Designing a small binder for an antitoxin Panacea domain

How does a small protein hold on to a surface that is part exposed backbone, part grease and part charge? That is the problem posed by this site on an antitoxin SocA-like Panacea domain-containing protein. A strand offers hydrogen bonds and nonpolar side chains, while the surrounding loops and helices carry both acids and bases.

The target sequence is MSGYDALNVSNNILERSFRENTPVSPMKLQKILYFAAAEYAKATGRPLLDGNFEAWQYGPVLRSVYSEFKGYGARPITSYSTDARGVASIIREDQDPALATVLDKVWRGTKGRSAVELSRDTHAPGSAWSSAYRRGGNSRIDFDDMRSDESYVPLLGFNA

The starting binder, 64 residues long, is MNDTERVAPIGDGRSLVVRSESKIKIIDPKGKRSYYEIRSERELERVLRKYKISERLFRKLAAR

Modelled complex:
Amino acid sequence: MSGYDALNVSNNILERSFRENTPVSPMKLQKILYFAAAEYAKATGRPLLDGNFEAWQYGPVLRSVYSEFKGYGARPITSYSTDARGVASIIREDQDPALATVLDKVWRGTKGRSAVELSRDTHAPGSAWSSAYRRGGNSRIDFDDMRSDESYVPLLGFNA
Amino acid sequence: MNDTERVAPIGDGRSLVVRSESKIKIIDPKGKRSYYEIRSERELERVLRKYKISERLFRKLAAR
């Protein structure tokens, strides 16, 4: 059992960004995806995404998402990820109410914050990122560590 | 089971979302979803005109 395609879930987030005129840079997208994956794991016990976050110097990173959007640098992402025909896909939120709830909650808690602010939340002592980062070598963040990670919850204003 | 749908911006903060040639929705700037099940060419034309969606864009999203 694997989670959803991370580029498609990225598009679900970007749809909110474009709809609300609220910019999301590649670094901010990575943070939003991490918080969404952690919250989805808490809500469902299952992985949101089909890839693994790695503990990079500046926070959790999905390589596929990094590769897709790195050309924007620090600038806001202005286009969906698309297939070879230039067509963007999103996950059907109506078929997964937990996904819809998590994306809305995480979007609300993150949309007004900068990527730098959100990086502090992922670097907090006791975070899943810190455990993996101590192991070195861009180590994978373990699913159980991510599911148990409460370090960011009060900082994002969730009722934990 | 098909877990995705196709999306494109269509102006004024709205998005066109296409699940199939006959099942579409419009997401407005507040996130409200308007669902359409298309049963005829006339019905399609009316929806496309209402939201100023080009037939080319719709065909691109509806094609598999």

Every structure and outcome here comes from a prediction model, with no assay behind it.

At the start, the binder's first strand pairs with the target's strand. Binder D3, E5 and V7 make backbone hydrogen bonds to target R92, I90 and A88, respectively. Binder T4, V7 and V17 rest on target I90, and V7 and P9 on target Y80. Near the other end of the binder, K60 lies against target G86 and V87. Substitutions always refer to the binder, and each candidate is built on the best design so far and compared with it.

We begin with G11P, at a glycine in the first strand that has no lasting contact with the target. The substitution is computed to be favorable, and we keep it. Proline makes no steady contact either, but binder S15 now packs and hydrogen-bonds against target E15, while binder A63 loses its backbone bond to target R85. Proline restricts the backbone, so it may help position the stretch leading to S15.

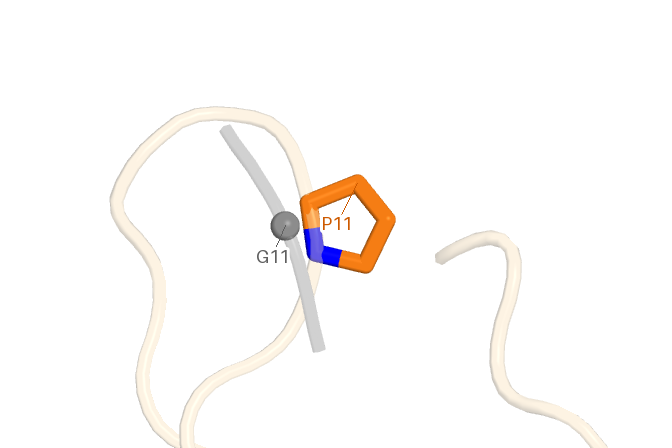
G11P, with no target residue close enough to draw; close-ups show old side chains in gray, new ones in orange and target residues in blue. Dashes in these pictures mark polar contacts in a single prediction; the description keeps to bonds found in a majority of the models.

R64P replaces the binder's terminal arginine, which only grazes target R85. The prediction is essentially unchanged, so arginine stays. Proline grazes the same residue, suggesting that this side chain contributes little.

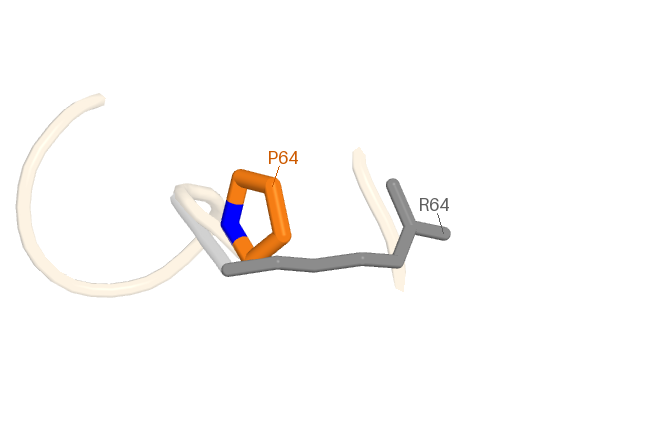
R64P, with no target residue near enough to show.

D3N removes the charge from a loop residue that packs on target Y4 and pairs with the backbone of target R92. Predicted affinity holds level, and the substitution is set aside. Asparagine preserves both contacts, as its similar shape would suggest.

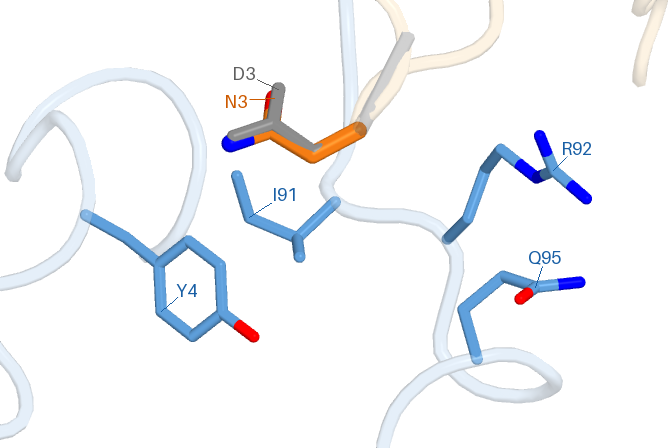
D3N with target Y4, I91, R92 and Q95.

E37K reverses a charge in the fourth strand, where the glutamate has no steady partner on the target. The model sees no real difference, so we do not adopt it. Lysine finds no partner either.

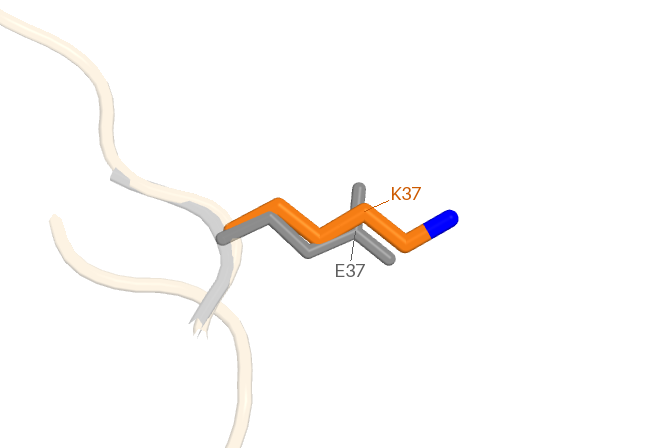
E37K, with no target residue within drawing range.

Now consider D3E, T4L, P9L and S15A together. The original residues touch target Y4 and R92, I90, Y80, and E15, respectively. This candidate comes out behind in the prediction. E3 keeps its backbone bond but leaves target Y4, and L4 trades target I90 for N8, S89 and I91. L9 adds target F18 to its contact with Y80, while A15 cannot hydrogen-bond to target E15. The new nonpolar packing apparently fails to repay the losses, though we cannot single out one substitution.

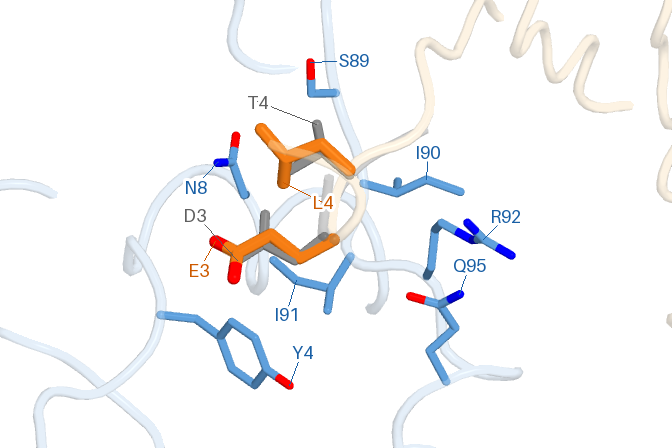
T4L and D3E with target Y4, N8, S89, I90, I91, R92 and Q95.

Another candidate combines D3N, S15T, R19H and R33K. D3 and S15 have the contacts we just saw. Binder R19 packs on target R92 and forms a salt bridge with D94, while binder R33 bridges to target E93 and sits near target R16. The result is a computed tie, and nothing is carried forward. N3 and T15 retain their contacts, H19 still packs on R92, and K33 disengages. Both salt bridges go, but so do two pairings of positive charges, so the effects may cancel.

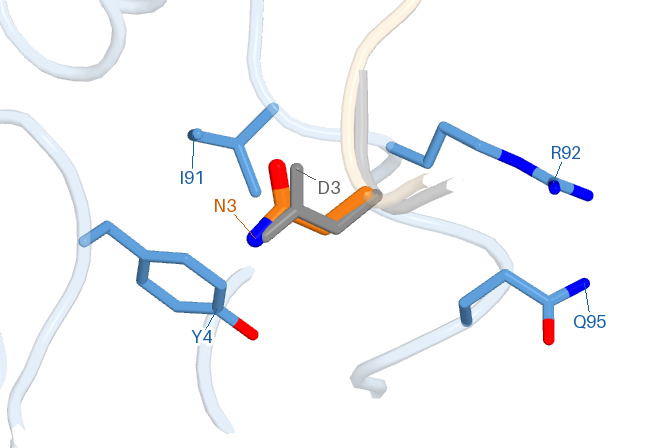
D3N, one of this candidate's substitutions, with target Y4, I91, R92 and Q95.

R19L changes only that second-strand arginine, the one touching target R92 and D94. Predicted affinity falls sharply. Leucine makes no steady target contact, and binder V17 comes off target I90. Since histidine was tolerated without the salt bridge, the likelier problem is lost packing on R92. Arginine and histidine both have flat, polar groups that can lie against an arginine, and leucine has none.

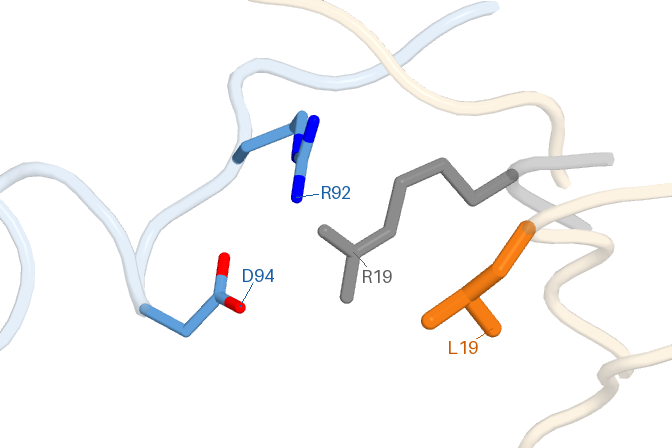
R19L with target R92 and D94.

E43A shortens a glutamate in the first helix that does not engage the target. It is computed to be neutral and is not retained. Alanine likewise stays clear of the interface.

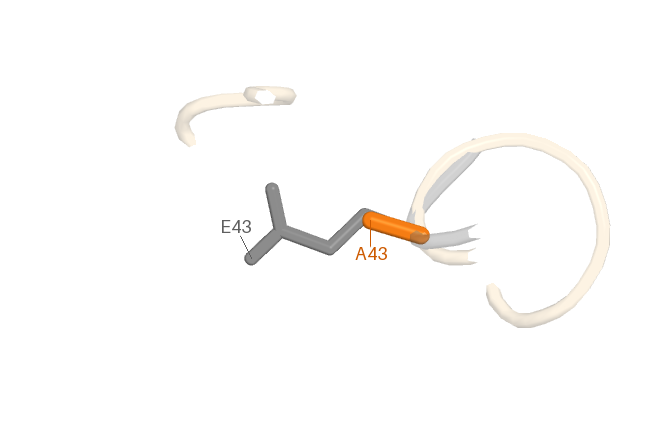
E43A, with no target residue close enough to appear.

Next come M1S, D3N, R33K and E37K. M1 brushes target Q95, D3 contacts target Y4 and R92, R33 lies by target E93 and R16, and E37 has no partner. This combination is expected to enhance affinity, and all four join G11P in the best design so far. N3 keeps the old contacts, and the other three make no steady ones, so the contacts do not explain the gain. M1S is the only substitution we have not met before, but without testing it alone we cannot give it the credit.

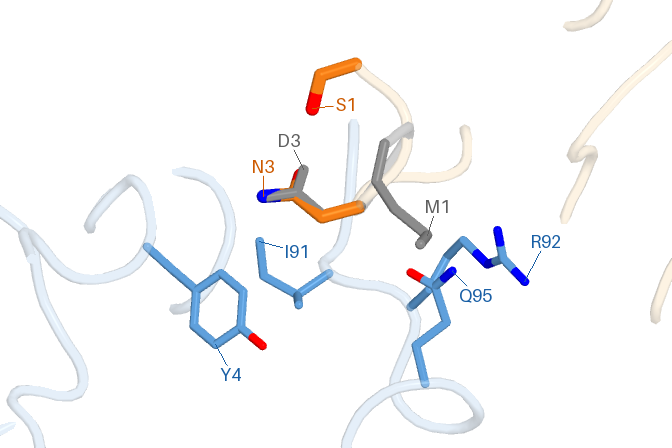
D3N and M1S with target Y4, I91, R92 and Q95.

From this design we try E5N, D28L, P29T and R64E. E5 pairs with the backbone of target I90, packs on I90 and R92, and sits near the like-charged D94. D28 and P29 skim target R19, P29 also skims E20, and R64 skims R85. The candidate is much less likely to bind, by the model. N5 keeps its backbone bond but stops packing on I90. T29 reaches target E15 and R19, while binder S15 and I27 lose their respective contacts with those residues. One reading is that the altered loop displaces useful contacts, though the change at E5 could matter too.

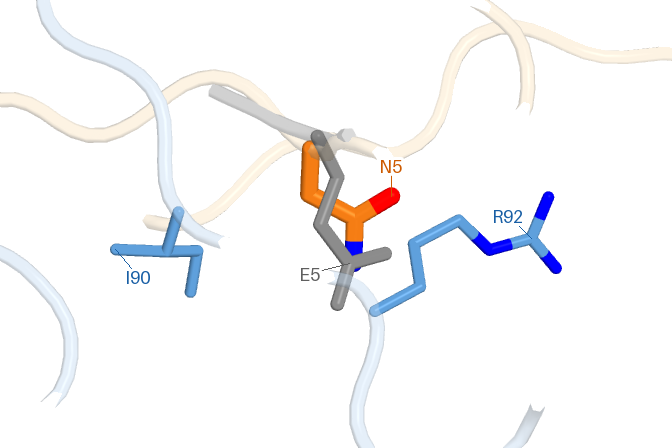
E5N, one substitution in this set, with target I90 and R92.

R19H now gets a test by itself. In the current design, binder R19 packs on target R92 but no longer bridges to D94. Expected affinity stays about the same, and arginine remains. Histidine maintains the packing, which supports the idea that this position needs a suitable shape more than a positive charge.

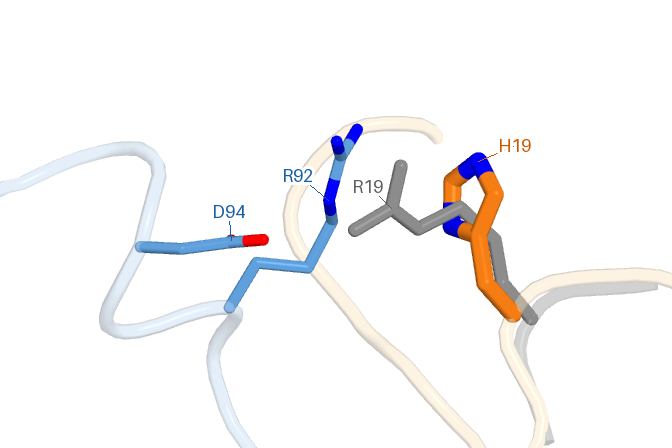
R19H with target R92 and D94.

Take T4W, A8F, P29Q and A63L. T4 rests on target I90, while the others make only glancing contact: A8 with target Y80, P29 with R19 and E20, and A63 with R85. The set is computed to be strongly unfavorable. W4 packs on target S89 instead of I90, F8 and L63 make no steady contact, and Q29 remains peripheral. Binder N2 also loses its hydrogen bond to target R92, and K60 its packing on G86 and V87. The added bulk may unseat both ends of the binder.

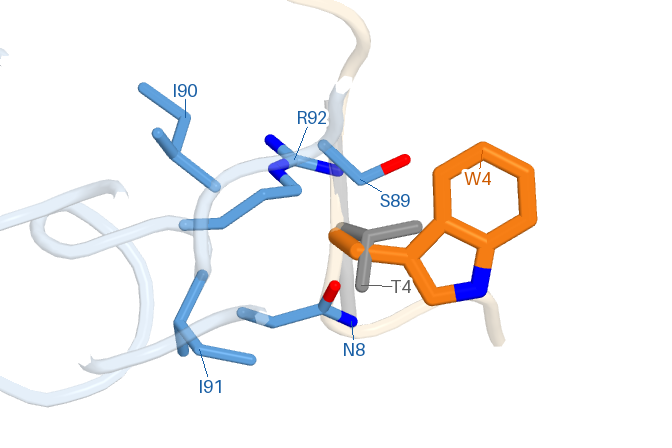
T4W, from this group, with target N8, S89, I90, I91 and R92.

We turn to N2D, D28W, P29W and R64G. N2 makes a backbone hydrogen bond to target R92, and the other three have the light contacts already described. This candidate finishes far behind in the prediction. W29 finds target N21 and G64 bonds to R85, but W28 still only skims target R19. Meanwhile D2 loses the bond to R92, N3 leaves target Y4, and S15 switches its hydrogen bond from target E15 to Y80. The new contacts seem a poor exchange, though their individual effects cannot be separated.

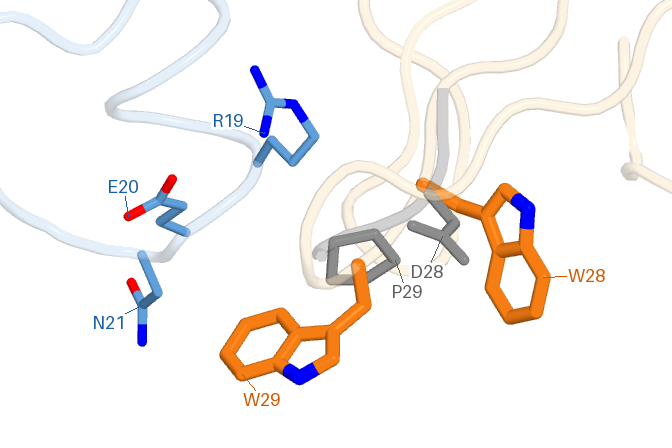
P29W and D28W with target R19, E20 and N21.

E5I, I27V, G31L and L61F form another set. E5 sits against target I90 and R92, I27 packs on target R19, G31 brushes that same arginine, and L61 brushes target V87. Predicted affinity drops steeply. The model cannot place this binder with confidence, so there are no reliable new contacts to interpret.

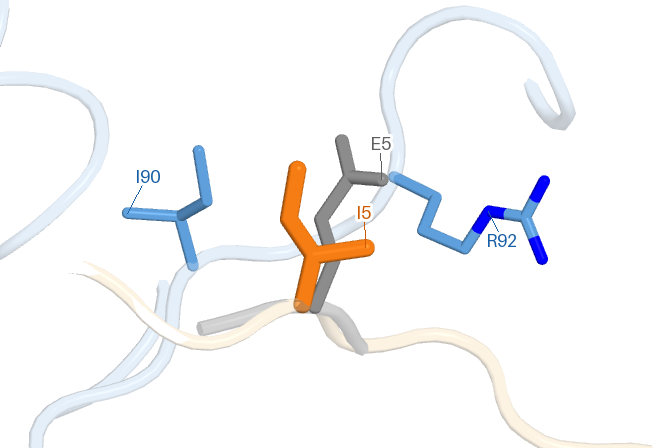
E5I, one member of this set, with target I90 and R92.

A8L enlarges a first-strand alanine that just reaches target Y80. It is expected to reduce affinity. Leucine gets no better purchase on Y80, and binder K60 gains a hydrogen bond to the backbone of target R85. These contacts leave the decline unexplained.

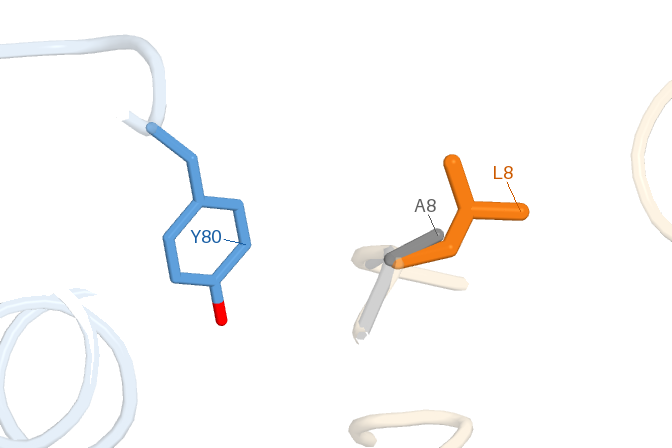
A8L with target Y80.

Then we have S15T, E41R, E43A and R64P. S15 hydrogen-bonds to target E15, the two helical glutamates have no target partners, and R64 grazes target R85. The prediction is a draw, so the best design so far stands. T15 keeps the hydrogen bond, presumably because it too has a hydroxyl, and R41 and A43 remain uninvolved. P64 gains a backbone bond to R85, while binder V17 loses contact with target I90.

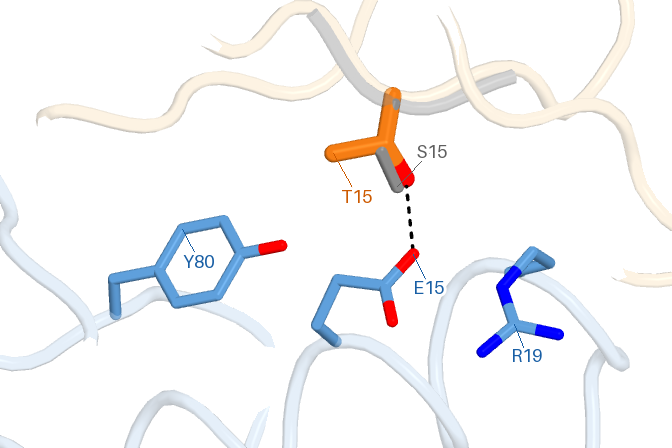
S15T, one of these substitutions, with target E15, R19 and Y80.

S15D puts an aspartate in place of the serine that packs and hydrogen-bonds against target E15. By the model, binding becomes far less likely. D15 hydrogen-bonds to target Y80 instead but remains near E15, and binder N2 loses its bond to target R92. Replacing a hydrogen-bond donor with a negative charge beside a glutamate probably turns attraction into repulsion.

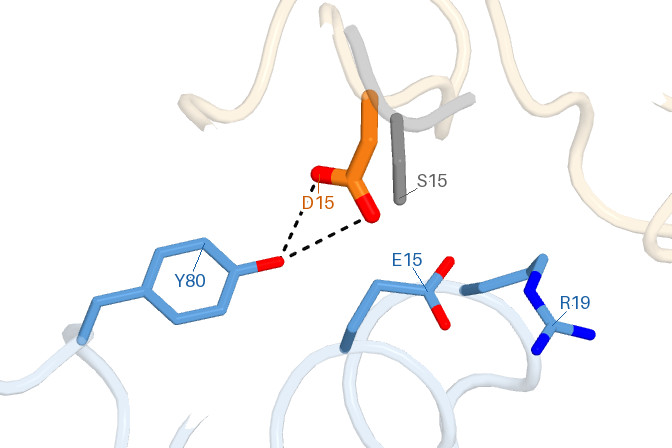
S15D with target E15, R19 and Y80.

L61F alters a second-helix leucine that lightly touches target V87. The computed effect is large and unfavorable. Phenylalanine makes no steady target contact, and neighboring K60 stops packing on target G86 and V87. The ring may shift how the helix sits against the rest of the binder. It could also have contributed to the earlier decline in the set containing L61F.

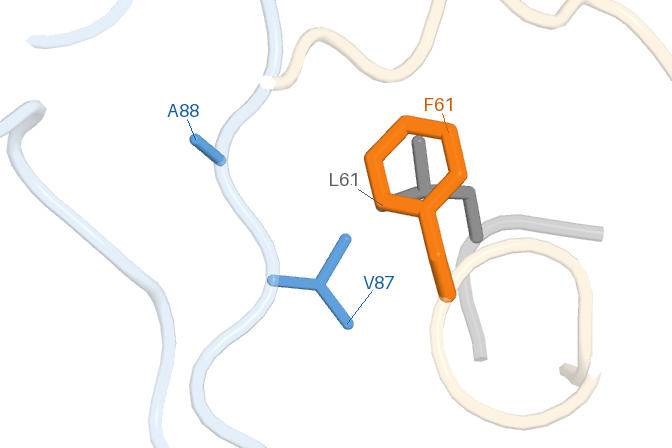
L61F with target V87 and A88.

The best design overall carries M1S, D3N, G11P, R33K and E37K. It comes out far ahead of the start in the prediction, with a confidently modelled interface.

Its sequence is SNNTERVAPIPDGRSLVVRSESKIKIIDPKGKKSYYKIRSERELERVLRKYKISERLFRKLAAR

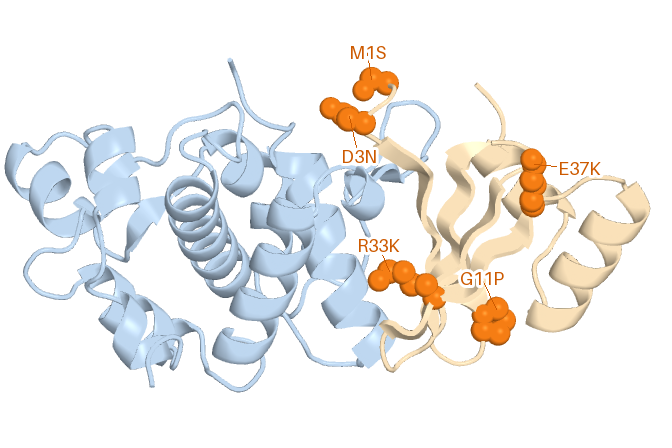
The final complex, with the target in pale blue, the binder in pale orange and side chains that differ from the start as orange spheres.

So what does this target want? The predictions favor a binder that pairs positions 3, 5 and 7 with the backbone of target R92, I90 and A88, with N2 adding a bond to R92. Around that pairing, the favored design sets compact side chains at 4, 7 and 17 against target I90, P9 against Y80, I27 against target R19, and K60 against G86 and V87. Position 3 accepts aspartate or asparagine beside target Y4. Position 15 appears to suit a small hydroxyl, serine or threonine, facing target E15, and position 19 a flat polar group, arginine or histidine, against target R92. Proline at 11 is favored even without a steady contact of its own.

The predictions argue against aspartate at 15, leucine at 8 or 19, and phenylalanine at 61. They also suggest caution at 4, 5, 28 and 29, although those positions were changed only in groups. A residue that hardly reaches the target is not necessarily free to grow, since it may be holding a neighbor in place.